# Antibody variants against a putative addiction module antidote protein

The target is a bacterial putative addiction module antidote protein.

Target sequence: MIKLSPYDTAHHLDSEEMIKEYLAATCEDGTPAEIARALGTIARARGITELSQKTGLPRQTIYKALSGEGNPELATITKVADALGLQLKIVPATKNKKDAA

Starting Fv, with each chain numbered sequentially: VH: QVQLQQPGAELVKPGASVKLSCKASGYDFSFSYLHWVKQRPGRGLEWIGRILPFDGETKYNEKFKSKATLTVDKPSSTAYMQLSSLTSEDSAVYYCARLSSRGGRRYAYWGQGTTVTVSS VL: QAVVTQESALTTSPGETVTLTCRSSTGAVTTSNLVNWVQEKPDHLFTGLIGGTSYRMPGVPARFSGSLIGNKAALTITGAQTEDEAIYFCALSLYGSVVFGGGTKLTVL

This is the structural model for those sequences.
Amino acid sequence: MIKLSPYDTAHHLDSEEMIKEYLAATCEDGTPAEIARALGTIARARGITELSQKTGLPRQTIYKALSGEGNPELATITKVADALGLQLKIVPATKNKKDAA
Amino acid sequence: QVQLQQPGAELVKPGASVKLSCKASGYDFSFSYLHWVKQRPGRGLEWIGRILPFDGETKYNEKFKSKATLTVDKPSSTAYMQLSSLTSEDSAVYYCARLSSRGGRRYAYWGQGTTVTVSS
Amino acid sequence: QAVVTQESALTTSPGETVTLTCRSSTGAVTTSNLVNWVQEKPDHLFTGLIGGTSYRMPGVPARFSGSLIGNKAALTITGAQTEDEAIYFCALSLYGSVVFGGGTKLTVL
Repeated sequence: MIKLSPYDTAHHLDSEEMIKEYLAATCEDGTPAEIARALGTIARARGITELSQKTGLPRQTIYKALSGEGNPELATITKVADALGLQLKIVPATKNKKDAA
Repeated sequence: QVQLQQPGAELVKPGASVKLSCKASGYDFSFSYLHWVKQRPGRGLEWIGRILPFDGETKYNEKFKSKATLTVDKPSSTAYMQLSSLTSEDSAVYYCARLSSRGGRRYAYWGQGTTVTVSS
Repeated sequence: QAVVTQESALTTSPGETVTLTCRSSTGAVTTSNLVNWVQEKPDHLFTGLIGGTSYRMPGVPARFSGSLIGNKAALTITGAQTEDEAIYFCALSLYGSVVFGGGTKLTVL
């Protein structure tokens, strides 16, 4: 009997262009949980062991922070993003530019 | 030209299930969120949920979490919504819609809807 | 639970400018709410007019514009036409969830 592995989206992130499109979709429209899960999927595609070495974070810390569950520390997300070649930016939301004068 | 093609009508019996389809063309189906919306006369529009086809991840309006199941078939660029345990409250028009962003622009493309009639 | 409020009905005349508004119970509407406007004509003919607060969808007449005014989103029809008689819904995105307004029935006499 052959047991099939659960589907893992990381096996389908096979180019920098696909990673870019996936991250763009989730960052533009996703919830914080969806963004964290997308980063986790990208981290698995690139290698959790290498990421742990680059960030100095334990593998378990990275896995938990990027599961999309809980409330990960901003510092952890920032370190993981940096090690993946990503930059976390905060941009102002646009409000009404004019009340009539 | 973005198109979201839906069948026009489904007649179903109470207690049954129905699987509604939404065939997408003209855009990158995998990396755009696809939403489902319910419309009943006098009740306005209700958001049911959304799916990202690439990873299959969903988010549901809590009201519909036990009623609706969203899936996709990526090779055919088709999204599905299954409605279970149908009652007369489920008689409505159901739309799929691409309500997603790309490059800082937000798109609003709508299918023409499937009218579901639940009758004995 | 967020509530999105629109005028229930508005009446205008051909050639006039009319503004429909969309208010959120959670606070001021911003570009982060990714406001969409959709037009419904008879037989459930839905046309997406405006995405992302102000992006006019391809093929939508230039008389339609979206903006933020005060704490609300606004759809402005500059020079209304008789064919603009329809129901207009706004939708706000909040962390991946979507909340629709109740719709505004626009009558053009």

Every structure and binding outcome here comes from computation, and none from measurement.

1. The first variant is VH R50K/S101D. In CDR-H2, R50 forms a salt bridge with target E34 and hydrogen-bonds to the D29 backbone. In CDR-H3, S101 rests against target E28 and hydrogen-bonds to D29. Predicted binding is much weaker, and no reliable complex emerges. Placing aspartate beside two target carboxylates probably causes repulsion, though the lysine may also contribute.

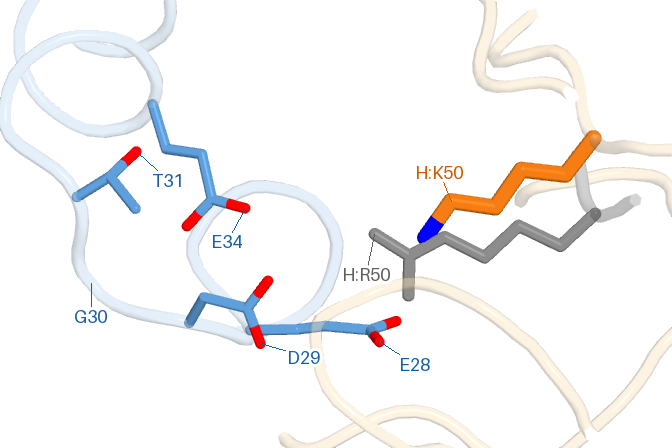
VH R50K near target E28, D29 and E34, with the old side chain gray, the new one orange and target residues blue. In every panel, a dashed line is a polar contact in that particular model; the description keeps to bonds found in a majority of the models.

2. VH R50Y with VL T31H replaces the same arginine and a CDR-L1 threonine that hydrogen-bonds to the backbone of target T94. Computed binding goes down. The antibody sits differently, with Y50 finding no lasting partner and H31 only grazing target E28. Losing both sets of polar contacts is the likely cost.

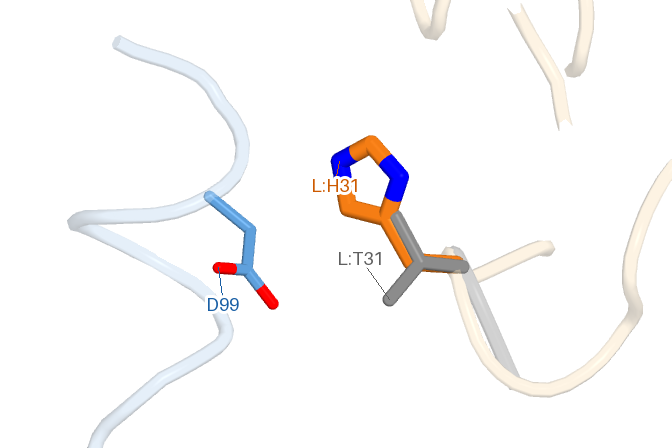
VL T31H near target D99, with the old binder superposed on the new pose.

3. VH R50K/G103Y pairs the lysine with a change at a CDR-H3 glycine that brushes target E28. The variant is inferior by the score. In a shifted pose, Y103 meets target A93, while K50 keeps the E34 salt bridge but lacks the bond to the D29 backbone. Arginine's branched tip may serve both partners better, although the tyrosine could also be responsible.

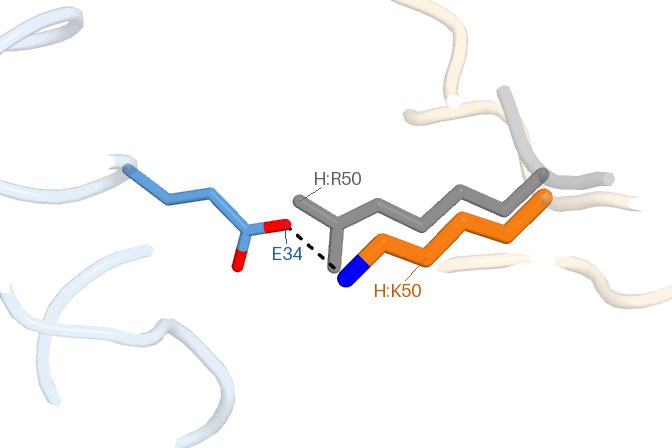
VH R50K beside target E34, with the old binder superposed on the new pose.

4. VH S100T with VL S97A alters a CDR-H3 serine at the edge of target D29 and a CDR-L3 serine without a stable contact. Predicted binding is weaker. Neither position gains a partner, but VH S101 and R106 lose their bonds to D29, suggesting an indirect disturbance of CDR-H3.

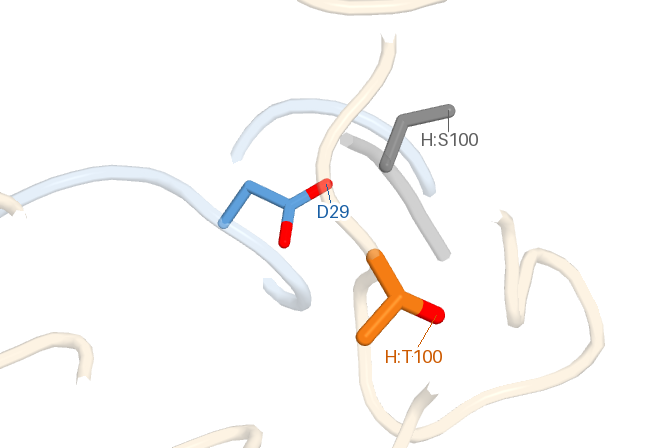
VH S100T beside target D29.

5. VH F31Y with VL Y95A changes a CDR-H1 ring lying against target E21 and Y22, and a CDR-L3 ring that skims target T31. Computed binding falls. Y31 keeps its neighbors and A95 has none, but the pose moves and VH F54 leaves target T9, H12 and L13. That lost packing may outweigh the contacts gained elsewhere.

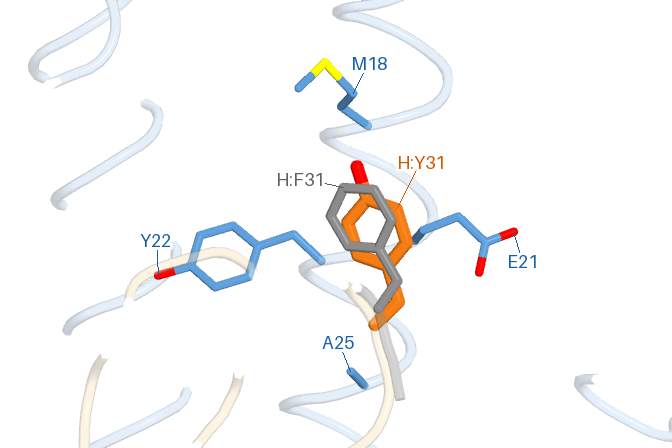
VH F31Y among target M18, E21, Y22 and A25.

6. VH F31Y/S101G again adds a hydroxyl to the ring against target E21 and Y22, and removes the serine side chain bonded to target D29. The variant is far inferior by the score, with no dependable pose. F31Y still allowed a pose in variant 5, so suspicion falls on glycine, which lacks a hydroxyl and may loosen the loop.

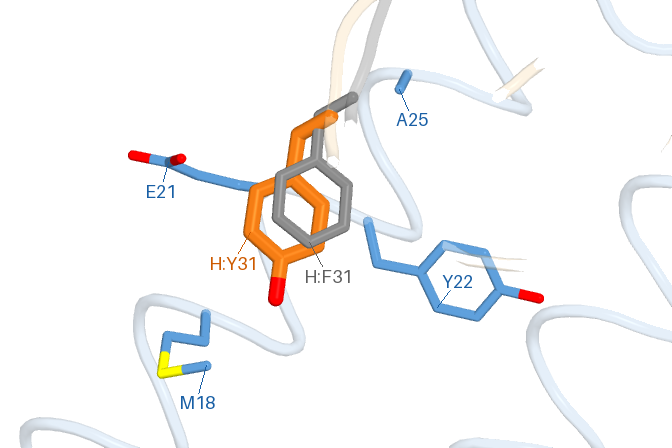
VH F31Y with target M18, E21, Y22 and A25.

7. VH F31S/S100G shrinks both that ring and the serine bordering target D29. Predicted binding is weaker. S31 hydrogen-bonds to target E21 but gives up the packing against Y22, and G100 has no stable contact as the pose shifts. The new bond seems a poor exchange for an aromatic surface, though the glycine may share the blame.

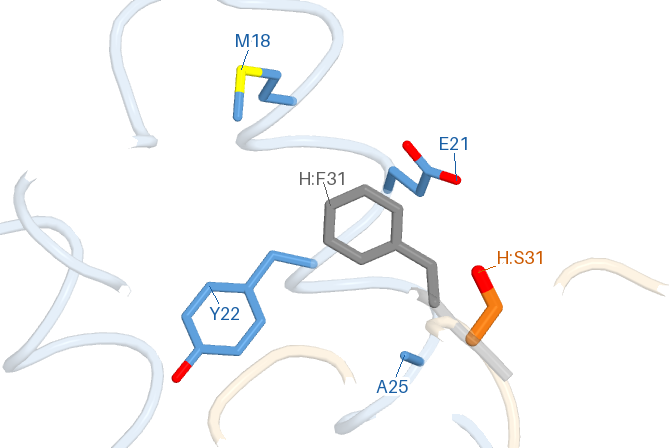
VH F31S near target M18, E21, Y22 and A25.

8. VL L34K/Y95N replaces a CDR-L1 leucine and the CDR-L3 tyrosine, which lightly touch target D29 and T31 respectively. Predicted binding is stronger, and this variant becomes the current lead. K34 forms a salt bridge with D29 and hydrogen-bonds to its backbone, while N95 remains peripheral. The pose shifts, ending a like-charge approach between VH D28 and target E21 but also breaking the bonds from VH S101 to D29. A positive charge at this acidic patch is a plausible cause, although neither mutation is tested alone.

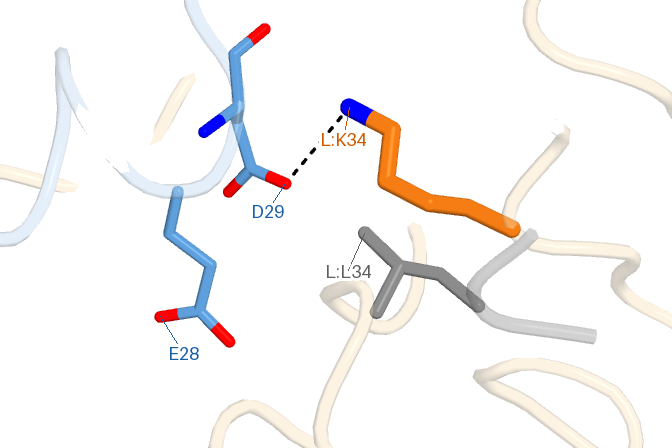
VL L34K beside target E28 and D29.

9. VH Y33E/R106G changes a CDR-H1 tyrosine that lies against target D29 and hydrogen-bonds to E34, and a CDR-H3 arginine now only brushing target E21, A25 and D29. Computed binding drops sharply, and the complex cannot be placed with confidence. Both mutations make the binder more negative, probably a poor match for this acidic surface.

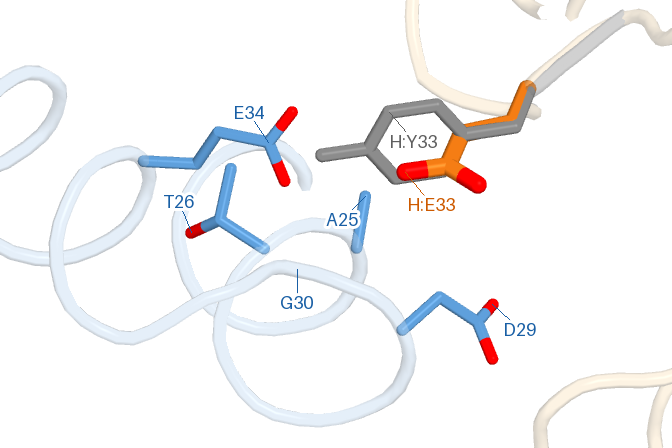
VH Y33E near target D29 and E34, with the variant superposed on the earlier pose.

10. VH E57V/A108S replaces a CDR-H2 glutamate salt-bridged to target R37 and a CDR-H3 alanine with no persistent contact. Predicted binding is essentially unchanged, so the current lead stays. In a shifted pose, V57 rests against target E34 and R37, and S108 finds no partner. Packing may compensate for the lost charge pair.

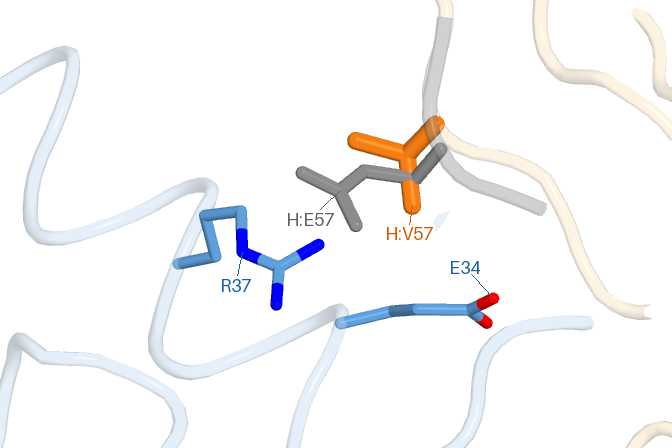
VH E57V beside target E34 and R37.

11. VH D28S with VL K34Y changes a CDR-H1 aspartate, now without a partner, and the lysine bonded to target D29. The current lead is superior by the score. The pose moves, and neither new residue holds a contact. Losing the lysine's salt bridge and hydrogen bond is the simplest explanation.

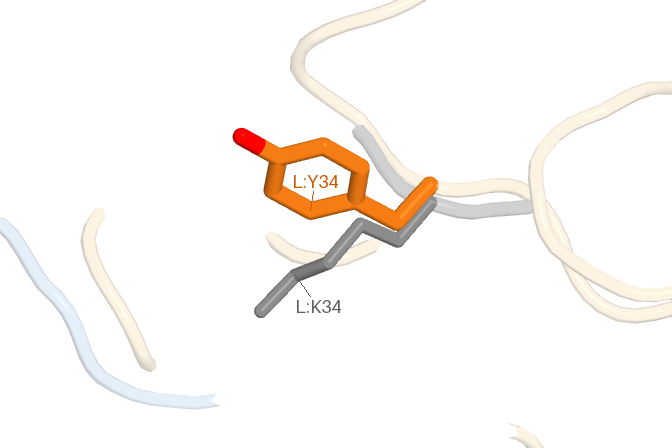
VL K34Y, with the old binder superposed on the new pose and no target residue close enough to draw.

12. VH E57Q/R106N neutralizes the glutamate paired with target R37 and the arginine skirting target E21, A25 and D29. Computed binding holds about level, and the variant is not adopted. Q57 still lies against R37, and N106 grazes D29. Neither charge appears essential here, which points toward Y33E as the larger problem in variant 9.

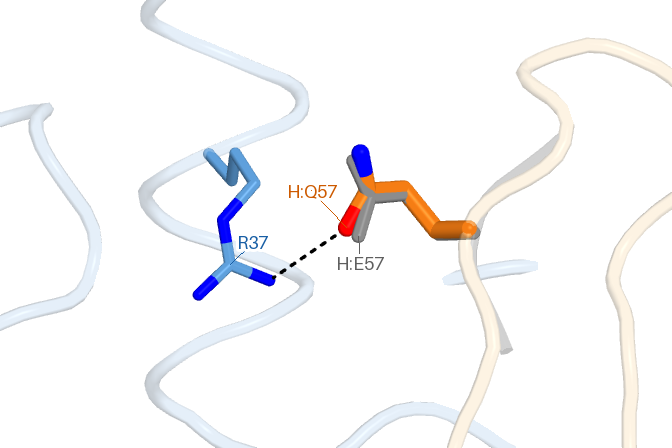
VH E57Q beside target R37.

13. VH F31N/D55E replaces the ring now contacting target M18, E21 and Y22, and a CDR-H2 aspartate that touches and hydrogen-bonds to Y22. Predicted binding is weaker. N31 retains only E21, while the longer E55 forms salt bridges with target R37 and R44 and a hydrogen bond with T41. These gains apparently fail to offset the lost packing and the renewed approach of VH D28 to target E21.

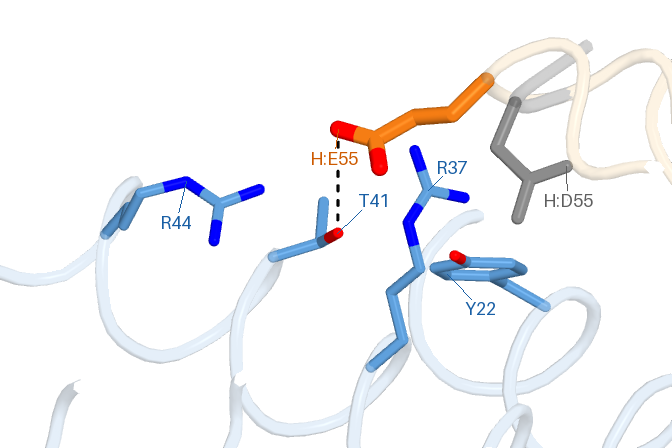
VH D55E among target Y22, R37, T41 and R44.

14. VH Y33L/E57Y alters the tyrosine contacting target D29 and E34 and the glutamate paired with R37. Computed binding goes down. L33 still meets D29 but cannot hydrogen-bond to E34, and Y57 leans on E34 and R37. Since position 57 tolerates other neutral residues, losing Y33 is the likelier cause, though the bulk of Y57 may matter.

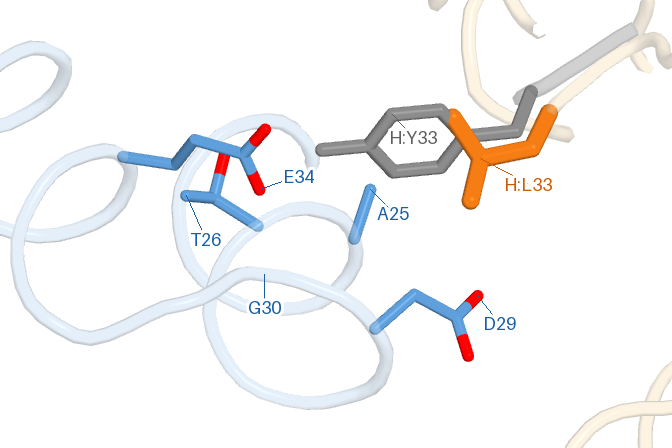
VH Y33L near target A25, D29 and E34.

15. VH S32Y/A108S changes residues in CDR-H1 and CDR-H3, neither in sustained contact with the target. The variant is superior by the score and becomes the current lead. The new side chains also lack partners, but the pose adjusts so that VH L52 meets target A25 and VH S101 regains its hydrogen bonds to D29. The effect is presumably indirect, through loop positioning. A108S accompanied no gain in variant 10, which hints at S32Y without isolating it.

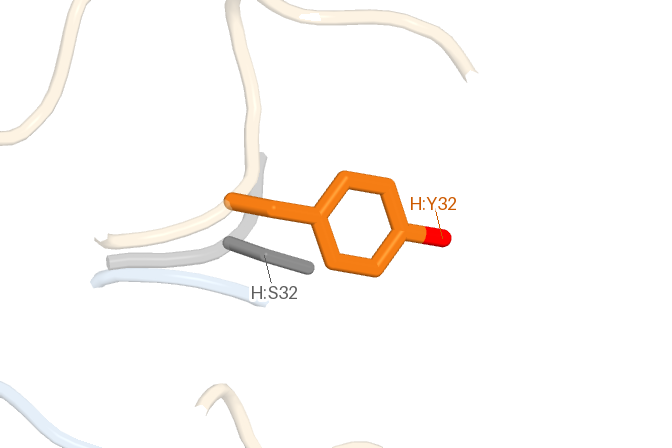
VH S32Y, with no target residue close enough to draw.

16. VH Y107P with VL S93W changes residues in CDR-H3 and CDR-L3 that likewise have no stable target contact. Predicted binding is far weaker. P107 finds no partner, W93 just reaches target D29, and VH S101 loses its backbone bond to D29. These small changes hardly explain so large a drop, but proline or the bulky tryptophan may distort the loops.

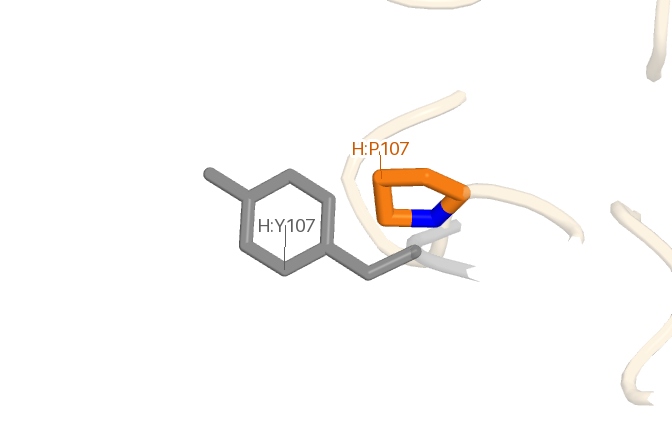
VH Y107P, with no target residue near enough to show.

17. VH R50Y/S101N replaces the arginine bonded to target E34 and the D29 backbone, and the serine bonded to D29. Computed binding falls steeply, leaving no credible pose. Tyrosine cannot form the salt bridge, and asparagine may be too large for the serine's place.

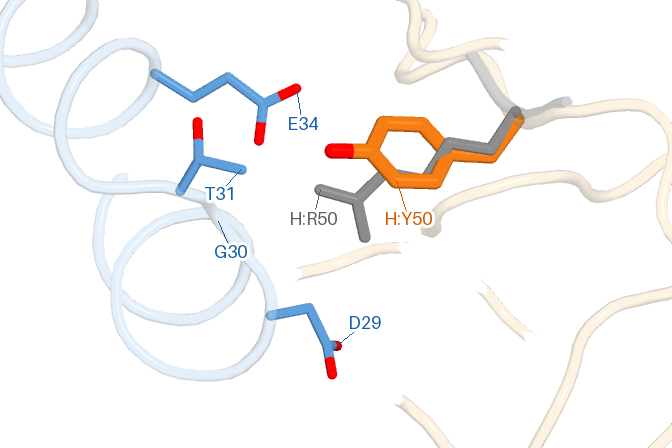
VH R50Y near target D29 and E34, with the variant superposed on the earlier pose.

The best design overall is variant 15, carrying VH S32Y/A108S and VL L34K/Y95N. Its predicted binding is much stronger than that of the starting antibody, and its modelled interface is moderately confident.

Final sequence: VH: QVQLQQPGAELVKPGASVKLSCKASGYDFSFYYLHWVKQRPGRGLEWIGRILPFDGETKYNEKFKSKATLTVDKPSSTAYMQLSSLTSEDSAVYYCARLSSRGGRRYSYWGQGTTVTVSS VL: QAVVTQESALTTSPGETVTLTCRSSTGAVTTSNKVNWVQEKPDHLFTGLIGGTSYRMPGVPARFSGSLIGNKAALTITGAQTEDEAIYFCALSLNGSVVFGGGTKLTVL

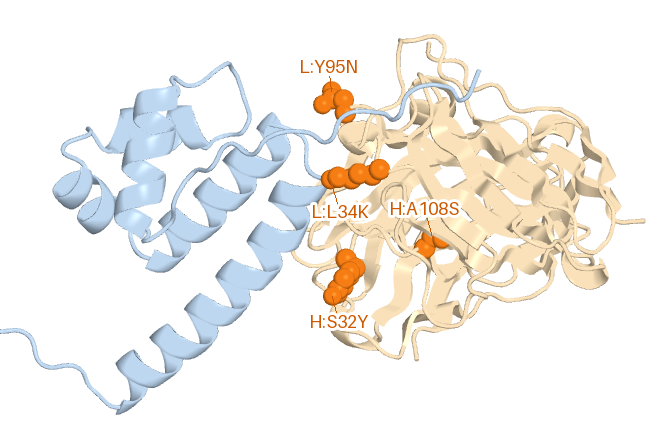
The final complex, with the target pale blue, the binder pale orange and side chains that differ from the start as orange spheres.

The predictions favor positive charges and hydrogen-bond donors facing target E21, E28, D29 and E34. VH R50 spans E34 and the D29 backbone, VH S100 and S101 hydrogen-bond to D29, and VH R102 pairs with E21. VL K34 pairs with E28 in the final pose, having earlier engaged D29. The predictions also favor aromatic packing, with VH F31 against target M18 and Y22 and VH Y33 against A25 and D29. VH L52, F54 and D55 surround target Y22, while VL CDR-L1 and the nearby framework meet the target's C-terminal tail.

VH 57 appears to accept valine or glutamine, and VH 106 asparagine. The predictions argue against acidic residues near target D29, replacing VH R50 or S101, losing the rings at VH 31 and 33, and combining proline at VH 107 with tryptophan at VL 93. Because all mutations come in pairs, these preferences for individual positions remain inferences.